# Shaping an antibody Fv against a ChsH2 rubredoxin-like zinc ribbon protein

The surface that the binder covers consists largely of β-strands and neighboring loops, where exposed aromatic and aliphatic side chains lie among polar groups. It belongs to a ChsH2 rubredoxin-like zinc ribbon domain-containing protein from Sulfolobaceae, and the binder is an antibody Fv of 223 residues.

The target sequence is: MFDKIKEEYLSLMEKEKLPYTKCKTCGYVFFYPRDFCPKCNSRDLEVKISEGKGKVFSFTKFQGKKGETIYGIVELIEGFRMYANIFGDVDIGDEVVVSFINDSGRKIPVFKKK

The starting design is: VH: EVQLVESGGGLIQPGGSLRLSCAASGFTSSIFLKSWVRQAPGKGLEWVSVIILKSSPHYADSVKGRFTISRDNSKNTLYLQMSSLRAEDTAVYYCARELLDDKGYWGQGTMVTVSS VL: DIQMTQSPFTLSASVGDRVTITCRASQSIMGMVNWYQQKPGKAPKLLIYAVGMYQSGVPSRFSGSESGTDFTLTISSLQPEDFATYYCQQLMSPDLTFGQGTKVEIK

Computed backbone of the complex, before any changes:
Amino acid sequence: MFDKIKEEYLSLMEKEKLPYTKCKTCGYVFFYPRDFCPKCNSRDLEVKISEGKGKVFSFTKFQGKKGETIYGIVELIEGFRMYANIFGDVDIGDEVVVSFINDSGRKIPVFKKK
Amino acid sequence: EVQLVESGGGLIQPGGSLRLSCAASGFTSSIFLKSWVRQAPGKGLEWVSVIILKSSPHYADSVKGRFTISRDNSKNTLYLQMSSLRAEDTAVYYCARELLDDKGYWGQGTMVTVSS
Amino acid sequence: DIQMTQSPFTLSASVGDRVTITCRASQSIMGMVNWYQQKPGKAPKLLIYAVGMYQSGVPSRFSGSESGTDFTLTISSLQPEDFATYYCQQLMSPDLTFGQGTKVEIK
């Protein structure tokens, strides 16, 4: 069974909202849900909604066709990082925004150049 | 519970062909990466091939032109078509998938032995 | 191509020890490093992705860090179930190279 945090994430993504978690004890922010803060081990956690704005931090250097997605790390303005699919011609440091696509019956976050 | 089950391995002569399958049991969403990784007996892990969402497949140089990764989303199955097999292709082949609600899953592997 | 030089190749430790495993990348990979655990006869499982992001269910005793091109997996207090082989993987270059592995054995 999903825990409460994972259920909340899935619900938010179906509404095309990008969730993240904030530790209320130390303020650390992170994307992938856990029942404790990775920095201070506190269990006092809050699920929040990201503005979905960030920058390309890094990406895999696969040779691909123009317009295909790439795989990389995006750093969100809230201060957390996540692996993500990124559309199109981007370079490290480019500003990107979250978008959602339907794939196999679920809404999947992707990032596009601003 | 989500499980990945690889199948299609076996003993094959050099130059032969095999098709490996990786079926996901249970519900899975589309994922960021779907990949094949292999491990020769007593050796480390070696990446083989990957599909990125809405992208062309990518291959390790050692298998490029001989192996083809594909998927059938209606059957929730990942494939590896192997041809022109060589002795150095002998390995356990694992499929690995990144799931939206869990970062990564690995199957238990299927053994491919290429020998005369 | 990017090589991942993993050290040590073998590590003997006791339950309760702090264990540190290092991968050095041959060039900058900008945090695109995953760590895997593999027990004999079993498939690998993902522990850590992108240096400090953790797979669901990974115990808090596991942590990842980076310094330049050095990437470190630390087990703060080794448990009996942690005796396994550990691999790093870079995801920056298309060859997606693994380190050679570190076998953690009972002392």

Binder residues carry the prefix H: or L: for the heavy or light chain, and target residues carry none. Numbering is sequential along each chain rather than following an antibody scheme. Every structure and effect on binding described here comes from computation, not experiment.

Initially, the light chain covers Ser58, Ile73 and Tyr83, while the heavy chain reaches Phe62, Tyr71 and Ile108. Each candidate is made from the current lead, at first the starting design, and compared with it. Mutations arrive in pairs, so their individual roles can only be inferred.

## H:Lys103Asn and L:Ala50Phe

H:Lys103 has no steady target contact, whereas L:Ala50 rests against Ile73 and Tyr83. Replacing them with asparagine and phenylalanine is computed to be strongly unfavorable. No reliable pose emerges, although a phenyl ring may plausibly overcrowd the space that holds alanine's methyl group.

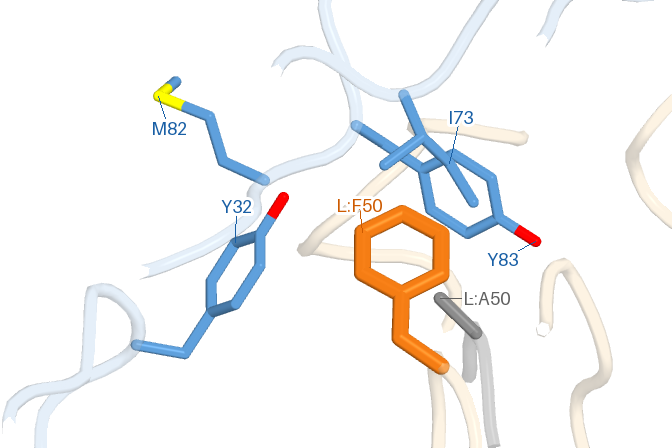
L:Ala50Phe is overlaid on the earlier pose, with the old side chain in gray, the new in orange, and target residues Tyr32, Ile73, Met82 and Tyr83 in blue. Only one of the repeated predictions is pictured each time, with dashes for its possible hydrogen bonds; the text follows the consensus of the predictions, so the two can differ.

## H:Leu33Tyr and H:Ser56Lys

Tyrosine replaces H:Leu33, which lacks a consistent target partner, and lysine replaces H:Ser56, which grazes Lys65. The candidate is expected to be a much weaker binder. Its placement is uncertain, so crowding by the tyrosine and repulsion between the lysines remain conjectures.

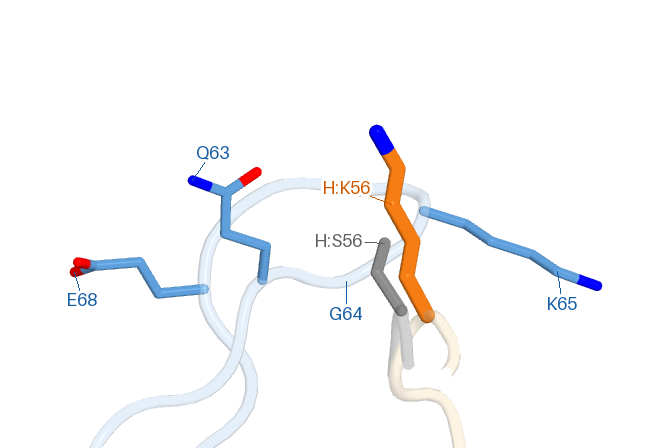
H:Ser56Lys appears with Gln63, Gly64, Lys65 and Glu68.

## H:Ser30Asp and L:Leu91Pro

H:Ser30 lightly touches Asp103 and Ile108, as L:Leu91 does Thr60, Tyr71 and Tyr83. Introducing aspartate and proline is predicted to destabilize the complex severely, and no dependable geometry results. Aspartate may repel Asp103, while proline may distort the backbone of CDR-L3.

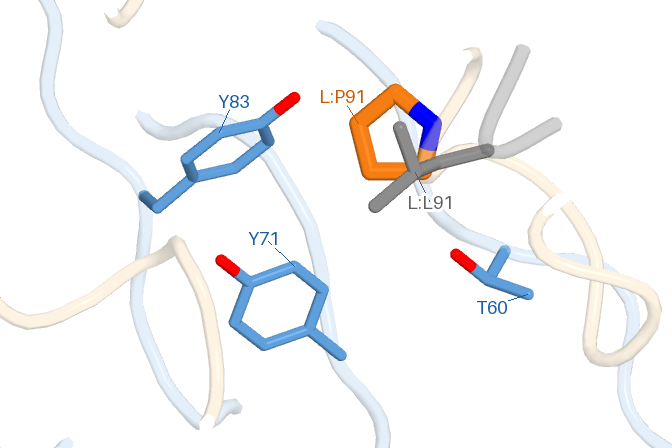
L:Leu91Pro is superimposed on the earlier pose beside Thr60, Tyr71 and Tyr83.

## H:Asp101Trp and L:Met92Gln

H:Asp101 in CDR-H3 lies against Phe2, and L:Met92 in CDR-L3 scarcely reaches Phe59 and Thr60. Their mutation to tryptophan and glutamine is computed to be favorable, and the candidate becomes the current lead.

The tryptophan spreads across Lys6, Tyr9, Leu10, Met13 and Pro33, a largely nonpolar patch that probably suits an indole better than a carboxylate. The glutamine hydrogen-bonds to Ser58 and the Phe59 backbone, and its own backbone bonds to Thr60. The pose also shifts, bringing H:Phe27 onto Ser104 and Ile108 and letting H:Ser29 bond to Asp103, while H:Leu53 leaves Asn85 and Ile101. Either mutation, or the rearrangement, could contribute.

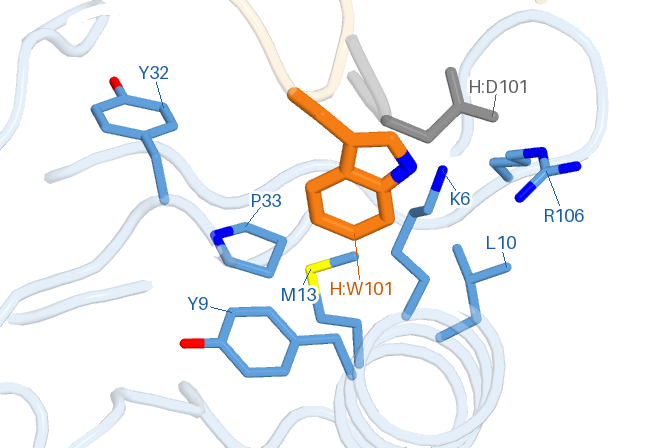
H:Asp101Trp is shown among target residues including Lys6, Tyr9, Leu10, Met13 and Pro33.

## L:Gln55Arg and L:Leu91Val

L:Gln55 brushes Arg34, and the backbone of L:Leu91 now hydrogen-bonds to Thr60. With arginine and valine in their places, the Fv is expected to be a weaker binder. Valine preserves the bond, but arginine finds no steady partner, and neighboring L:Tyr54 loses its backbone bond to Arg34. Repulsion between the arginines is one possible cause.

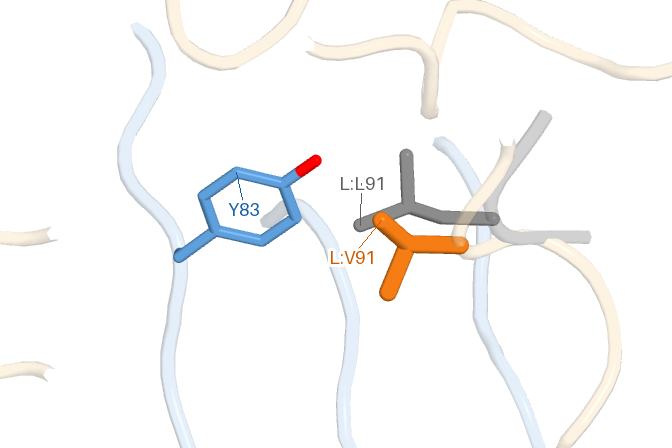
L:Leu91Val is drawn beside Tyr83.

## H:Ser56Gly and L:Ala50Gly

Glycine replaces both H:Ser56, which skims Gln63, Gly64 and Lys65, and L:Ala50, which contacts Ile73 and Tyr83. The pair is predicted to destabilize the complex. H:Gly56 makes no lasting contact, and L:Gly50 has a backbone hydrogen bond to Tyr83 but lacks alanine's packing. An unfilled space and more flexible loops may both carry a cost.

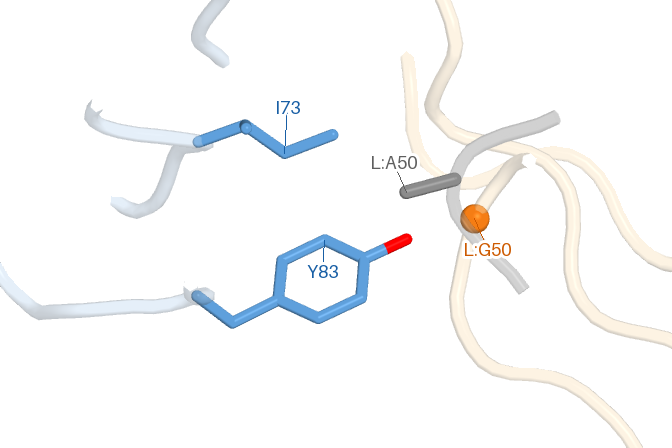
L:Ala50Gly appears with Ile73 and Tyr83.

## H:Trp101Glu and H:Lys103Met

H:Trp101 covers the helical patch around Tyr9, while H:Lys103 now lies against Tyr32 and Tyr83 and hydrogen-bonds to the former. Mutation to glutamate and methionine is computed to be highly unfavorable. Glutamate touches Phe2 and forms a salt bridge with Lys6 but abandons the rest of the patch. Methionine retains the tyrosine packing without the hydrogen bond. The new charge pair apparently cannot make up for these losses.

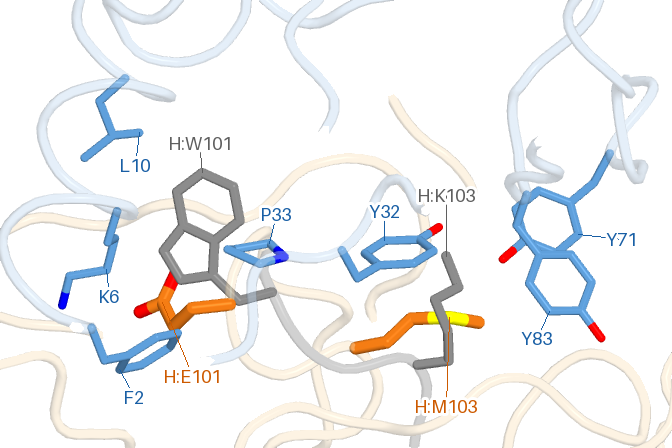
H:Trp101Glu and H:Lys103Met are shown with target residues including Phe2, Lys6, Tyr32 and Tyr83.

## H:Leu33Phe and L:Ser56Asp

H:Leu33, now against Tyr71, becomes phenylalanine, and L:Ser56, at the fringe of Arg34, becomes aspartate. A weaker binder is expected. Phenylalanine reaches Phe62 as well as Tyr71, and aspartate meets Phe2, while H:Ile31 loses Asn85. These contacts do not clearly explain the decline.

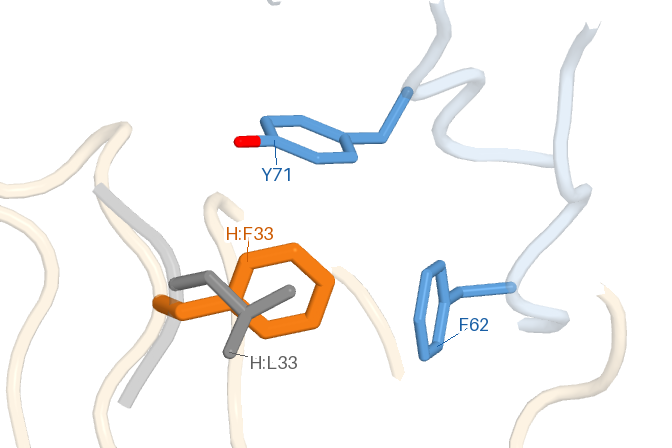
H:Leu33Phe is drawn with Phe62 and Tyr71.

## H:Ser29Ala and L:Met32Thr

H:Ser29 hydrogen-bonds to Asp103, and L:Met32 nestles among Ser58, Phe59, Gly72, Ile73 and Tyr83. Alanine and threonine at these positions are predicted to destabilize the complex greatly. Alanine loses the bond, and threonine keeps only Ser58. The short, branched threonine probably cannot fill the space that methionine occupies, and the missing serine hydroxyl may add to the penalty.

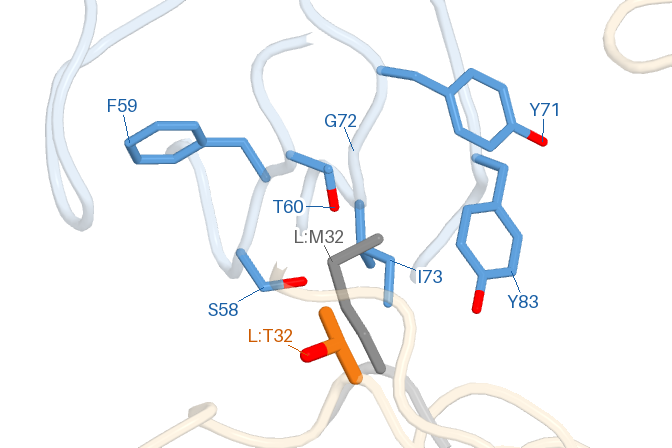
L:Met32Thr appears among target residues including Ser58, Phe59, Ile73 and Tyr83.

## H:Ser56Asp and L:Tyr49Phe

H:Ser56 has only glancing contact with Gln63, Gly64 and Lys65, while the framework residue L:Tyr49 rests on Tyr32 and Tyr83. The candidate carrying aspartate and phenylalanine is expected to be a stronger binder and becomes the current lead.

H:Asp56 settles against Gly64, forms a backbone-to-backbone hydrogen bond with Gln63, and bonds to the Lys65 backbone. L:Phe49 keeps both aromatic partners, suggesting that the hydroxyl is dispensable. An acidic residue may suit this lysine-bearing loop, consistent with the poorer candidates that placed lysine or glycine here.

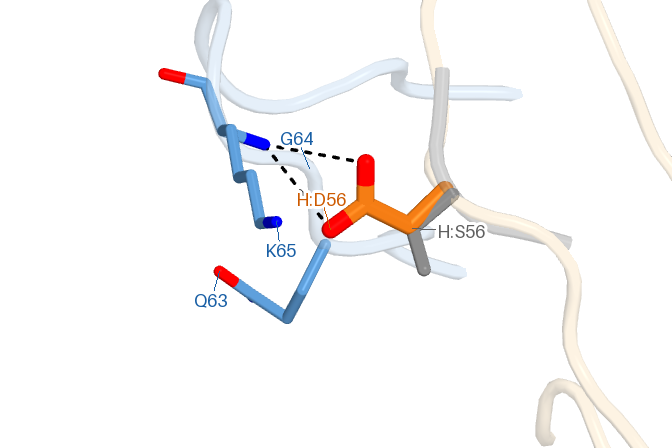
H:Ser56Asp is shown beside Gln63, Gly64 and Lys65.

## H:Lys54Ala and L:Pro94Leu

Alanine replaces H:Lys54, which grazes Thr69, and leucine replaces L:Pro94, which sits against Thr60 and Phe62. The combination is computed to be unfavorable. Alanine has no steady contact, leucine keeps Phe62 but loses Thr60, and H:Leu33 parts from Phe62. Proline's compact ring may help organize the packing where the two chains meet the target.

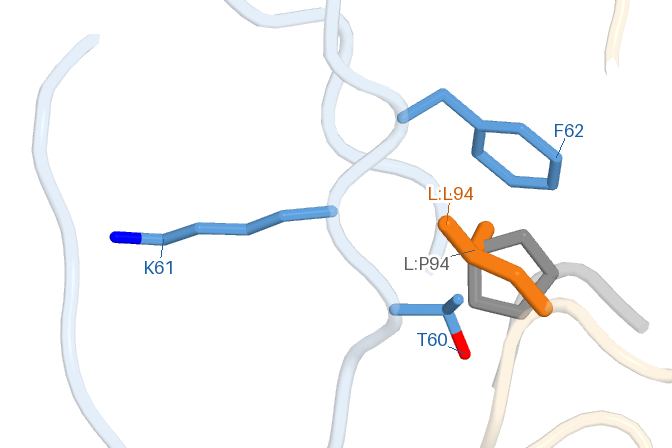
L:Pro94Leu is drawn with Thr60, Lys61 and Phe62.

## H:Phe27Trp and H:Leu100Phe

H:Phe27 contacts Ser104 and Arg106, and H:Leu100 contacts Met13 and Ile108. Enlarging them to tryptophan and phenylalanine is predicted to leave the stability of the complex essentially unchanged, so neither is retained. Tryptophan adds packing and hydrogen bonds to the backbones of Asp103 and Ser104, while phenylalanine additionally reaches Phe31 and Pro109. Why the extra contacts bring no clear benefit is not evident.

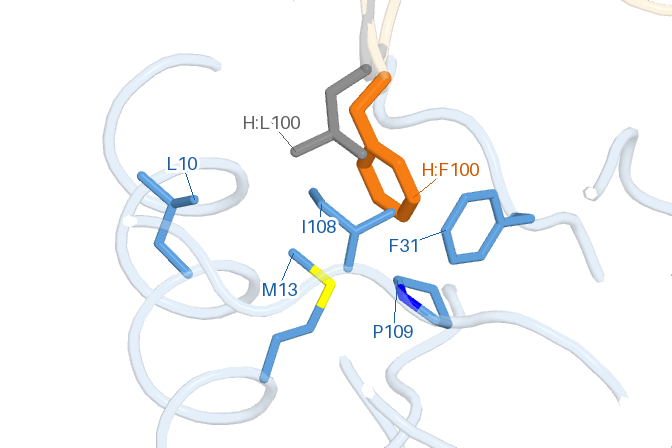
H:Leu100Phe appears with Leu10, Met13, Phe31, Ile108 and Pro109.

## H:Ser30Ala and L:Phe49Asp

H:Ser30 now hydrogen-bonds to Asp103 through its side chain and backbone, and L:Phe49 lies against Tyr32 and Tyr83. Substituting alanine and aspartate is expected to give a far weaker binder. Alanine trades those bonds for contact with Ile108, and aspartate hardly reaches Tyr83. Losing a polar anchor and placing a charge in an aromatic cluster are both likely liabilities.

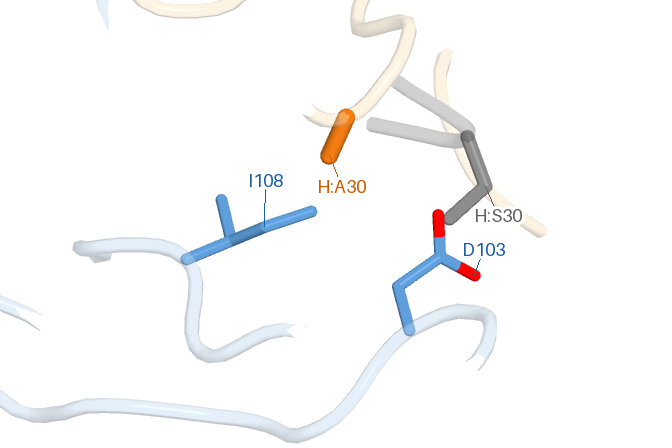
H:Ser30Ala is shown with Asp103 and Ile108, with the earlier binder overlaid on the new pose.

## H:Trp101Ala and L:Met32Phe

H:Trp101, on the helical patch and Pro33, becomes alanine, while L:Met32, among strand residues including Ser58, Ile73 and Tyr83, becomes phenylalanine. The result is computed to be very unfavorable. Alanine merely brushes Lys6 and Pro33, whereas phenylalanine keeps all of methionine's partners. Loss of the indole is the more visible explanation and agrees with the glutamate candidate, although strain from the rigid phenyl ring cannot be excluded.

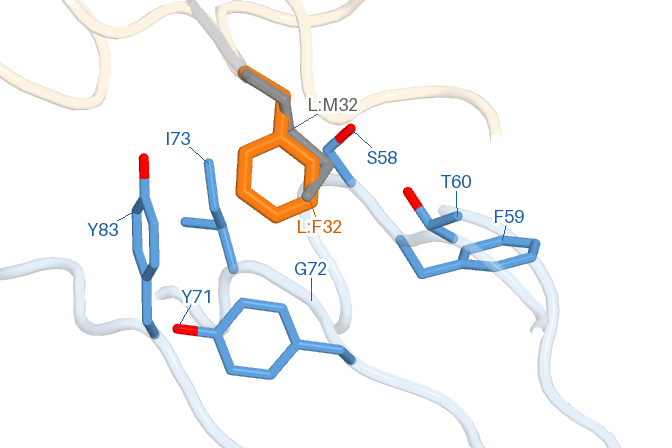
L:Met32Phe is drawn among target residues including Ser58, Tyr71, Ile73 and Tyr83.

## H:Ser29Leu and H:Leu33Asp

H:Ser29 bonds to Asp103, and H:Leu33 rests against Phe62 and Tyr71. Mutating them to leucine and aspartate is predicted to destabilize the complex substantially. H:Leu29 makes no steady contact, and H:Asp33 only grazes Tyr71. Both seem chemically mismatched, since leucine's side chain cannot hydrogen-bond to a carboxylate and aspartate is costly to bury against aromatic rings.

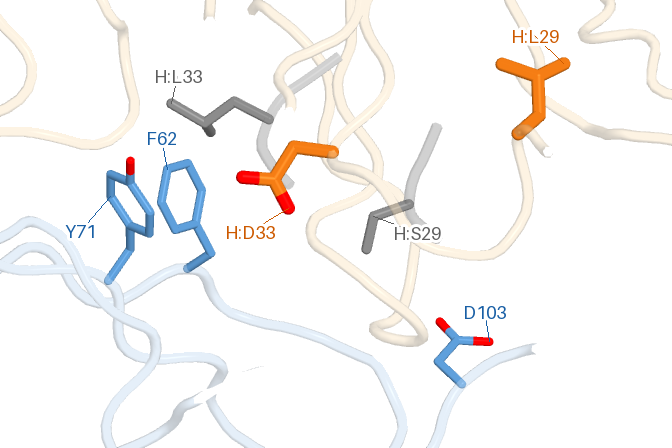
H:Leu33Asp and H:Ser29Leu appear with Phe62, Tyr71 and Asp103.

## H:Leu53Met and H:His58Tyr

In CDR-H2, H:Leu53 contacts Thr69 and Phe87, and H:His58 contacts Phe62. Methionine and tyrosine here are predicted to stabilize the complex, making this candidate the current lead.

Methionine keeps leucine's partners, while tyrosine retains Phe62 and adds a hydrogen bond to the Gln63 backbone. Elsewhere, H:Lys54 gains Lys66 and H:Trp101 gains Phe31, although H:Leu33 loses Phe62. Tyrosine's longer reach is a plausible source of the gain, but methionine's flexibility may also help the loop settle.

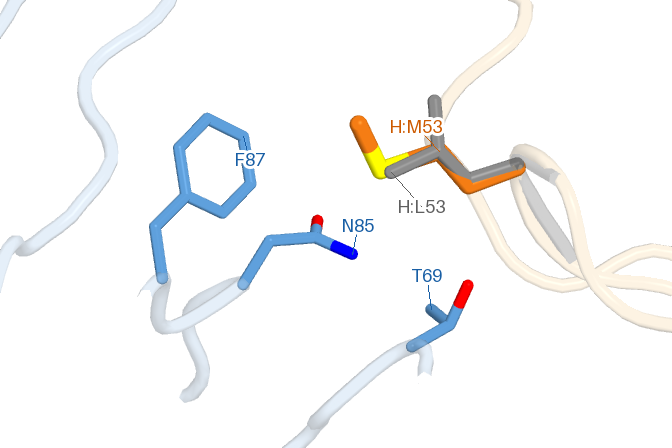
H:Leu53Met is shown with Thr69, Asn85 and Phe87.

## The final design

The best design overall carries H:Leu53Met, H:Ser56Asp, H:His58Tyr, H:Asp101Trp, L:Tyr49Phe and L:Met92Gln, and is expected to be a much stronger binder than the starting Fv.

Its sequence is: VH: EVQLVESGGGLIQPGGSLRLSCAASGFTSSIFLKSWVRQAPGKGLEWVSVIIMKSDPYYADSVKGRFTISRDNSKNTLYLQMSSLRAEDTAVYYCARELLWDKGYWGQGTMVTVSS VL: DIQMTQSPFTLSASVGDRVTITCRASQSIMGMVNWYQQKPGKAPKLLIFAVGMYQSGVPSRFSGSESGTDFTLTISSLQPEDFATYYCQQLQSPDLTFGQGTKVEIK

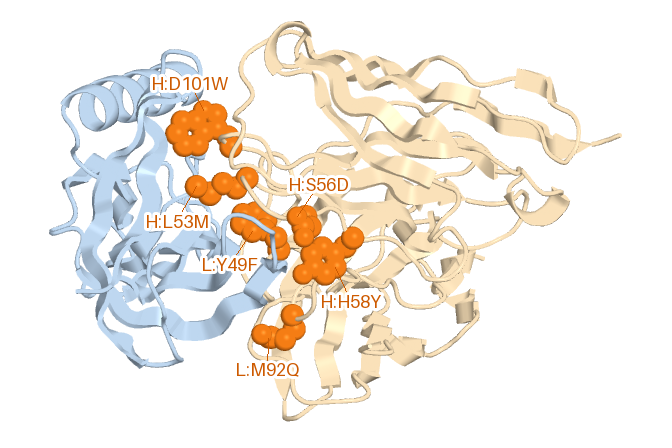
The final complex shows the target in pale blue and the binder in pale orange, with side chains that differ from the start as orange spheres.

## What the target favors in a binder

The predictions favor a large aromatic side chain, H:Trp101, on the helical patch around Tyr9, Leu10 and Met13. Around Tyr83 they favor closely fitted nonpolar groups: flexible L:Met32, aromatic L:Phe49 and small L:Ala50. H:Leu33 covers Tyr71, H:Tyr58 and L:Pro94 meet Phe62, and H:Met53 reaches Phe87.

Around this packing, the favored residues form hydrogen bonds. The small hydroxyl side chains of H:Ser29 and H:Ser30 engage Asp103, H:Asp56 and H:Tyr58 engage the backbone from Gln63 to Lys65, and the amide-bearing L:Gln92 engages Ser58 through Thr60.

With the caveat that no mutation is tested alone, the predictions argue against removing the indole or those serine hydroxyls, putting carboxylates in place of nonpolar contacts, and resizing L:Met32, L:Ala50 or H:Leu33. They also discourage like charges beside Arg34, Lys65 or Asp103, and replacing L:Leu91 or L:Pro94. Added bulk and contacts do not by themselves improve predicted binding, which appears to depend on matching each site in both size and chemistry.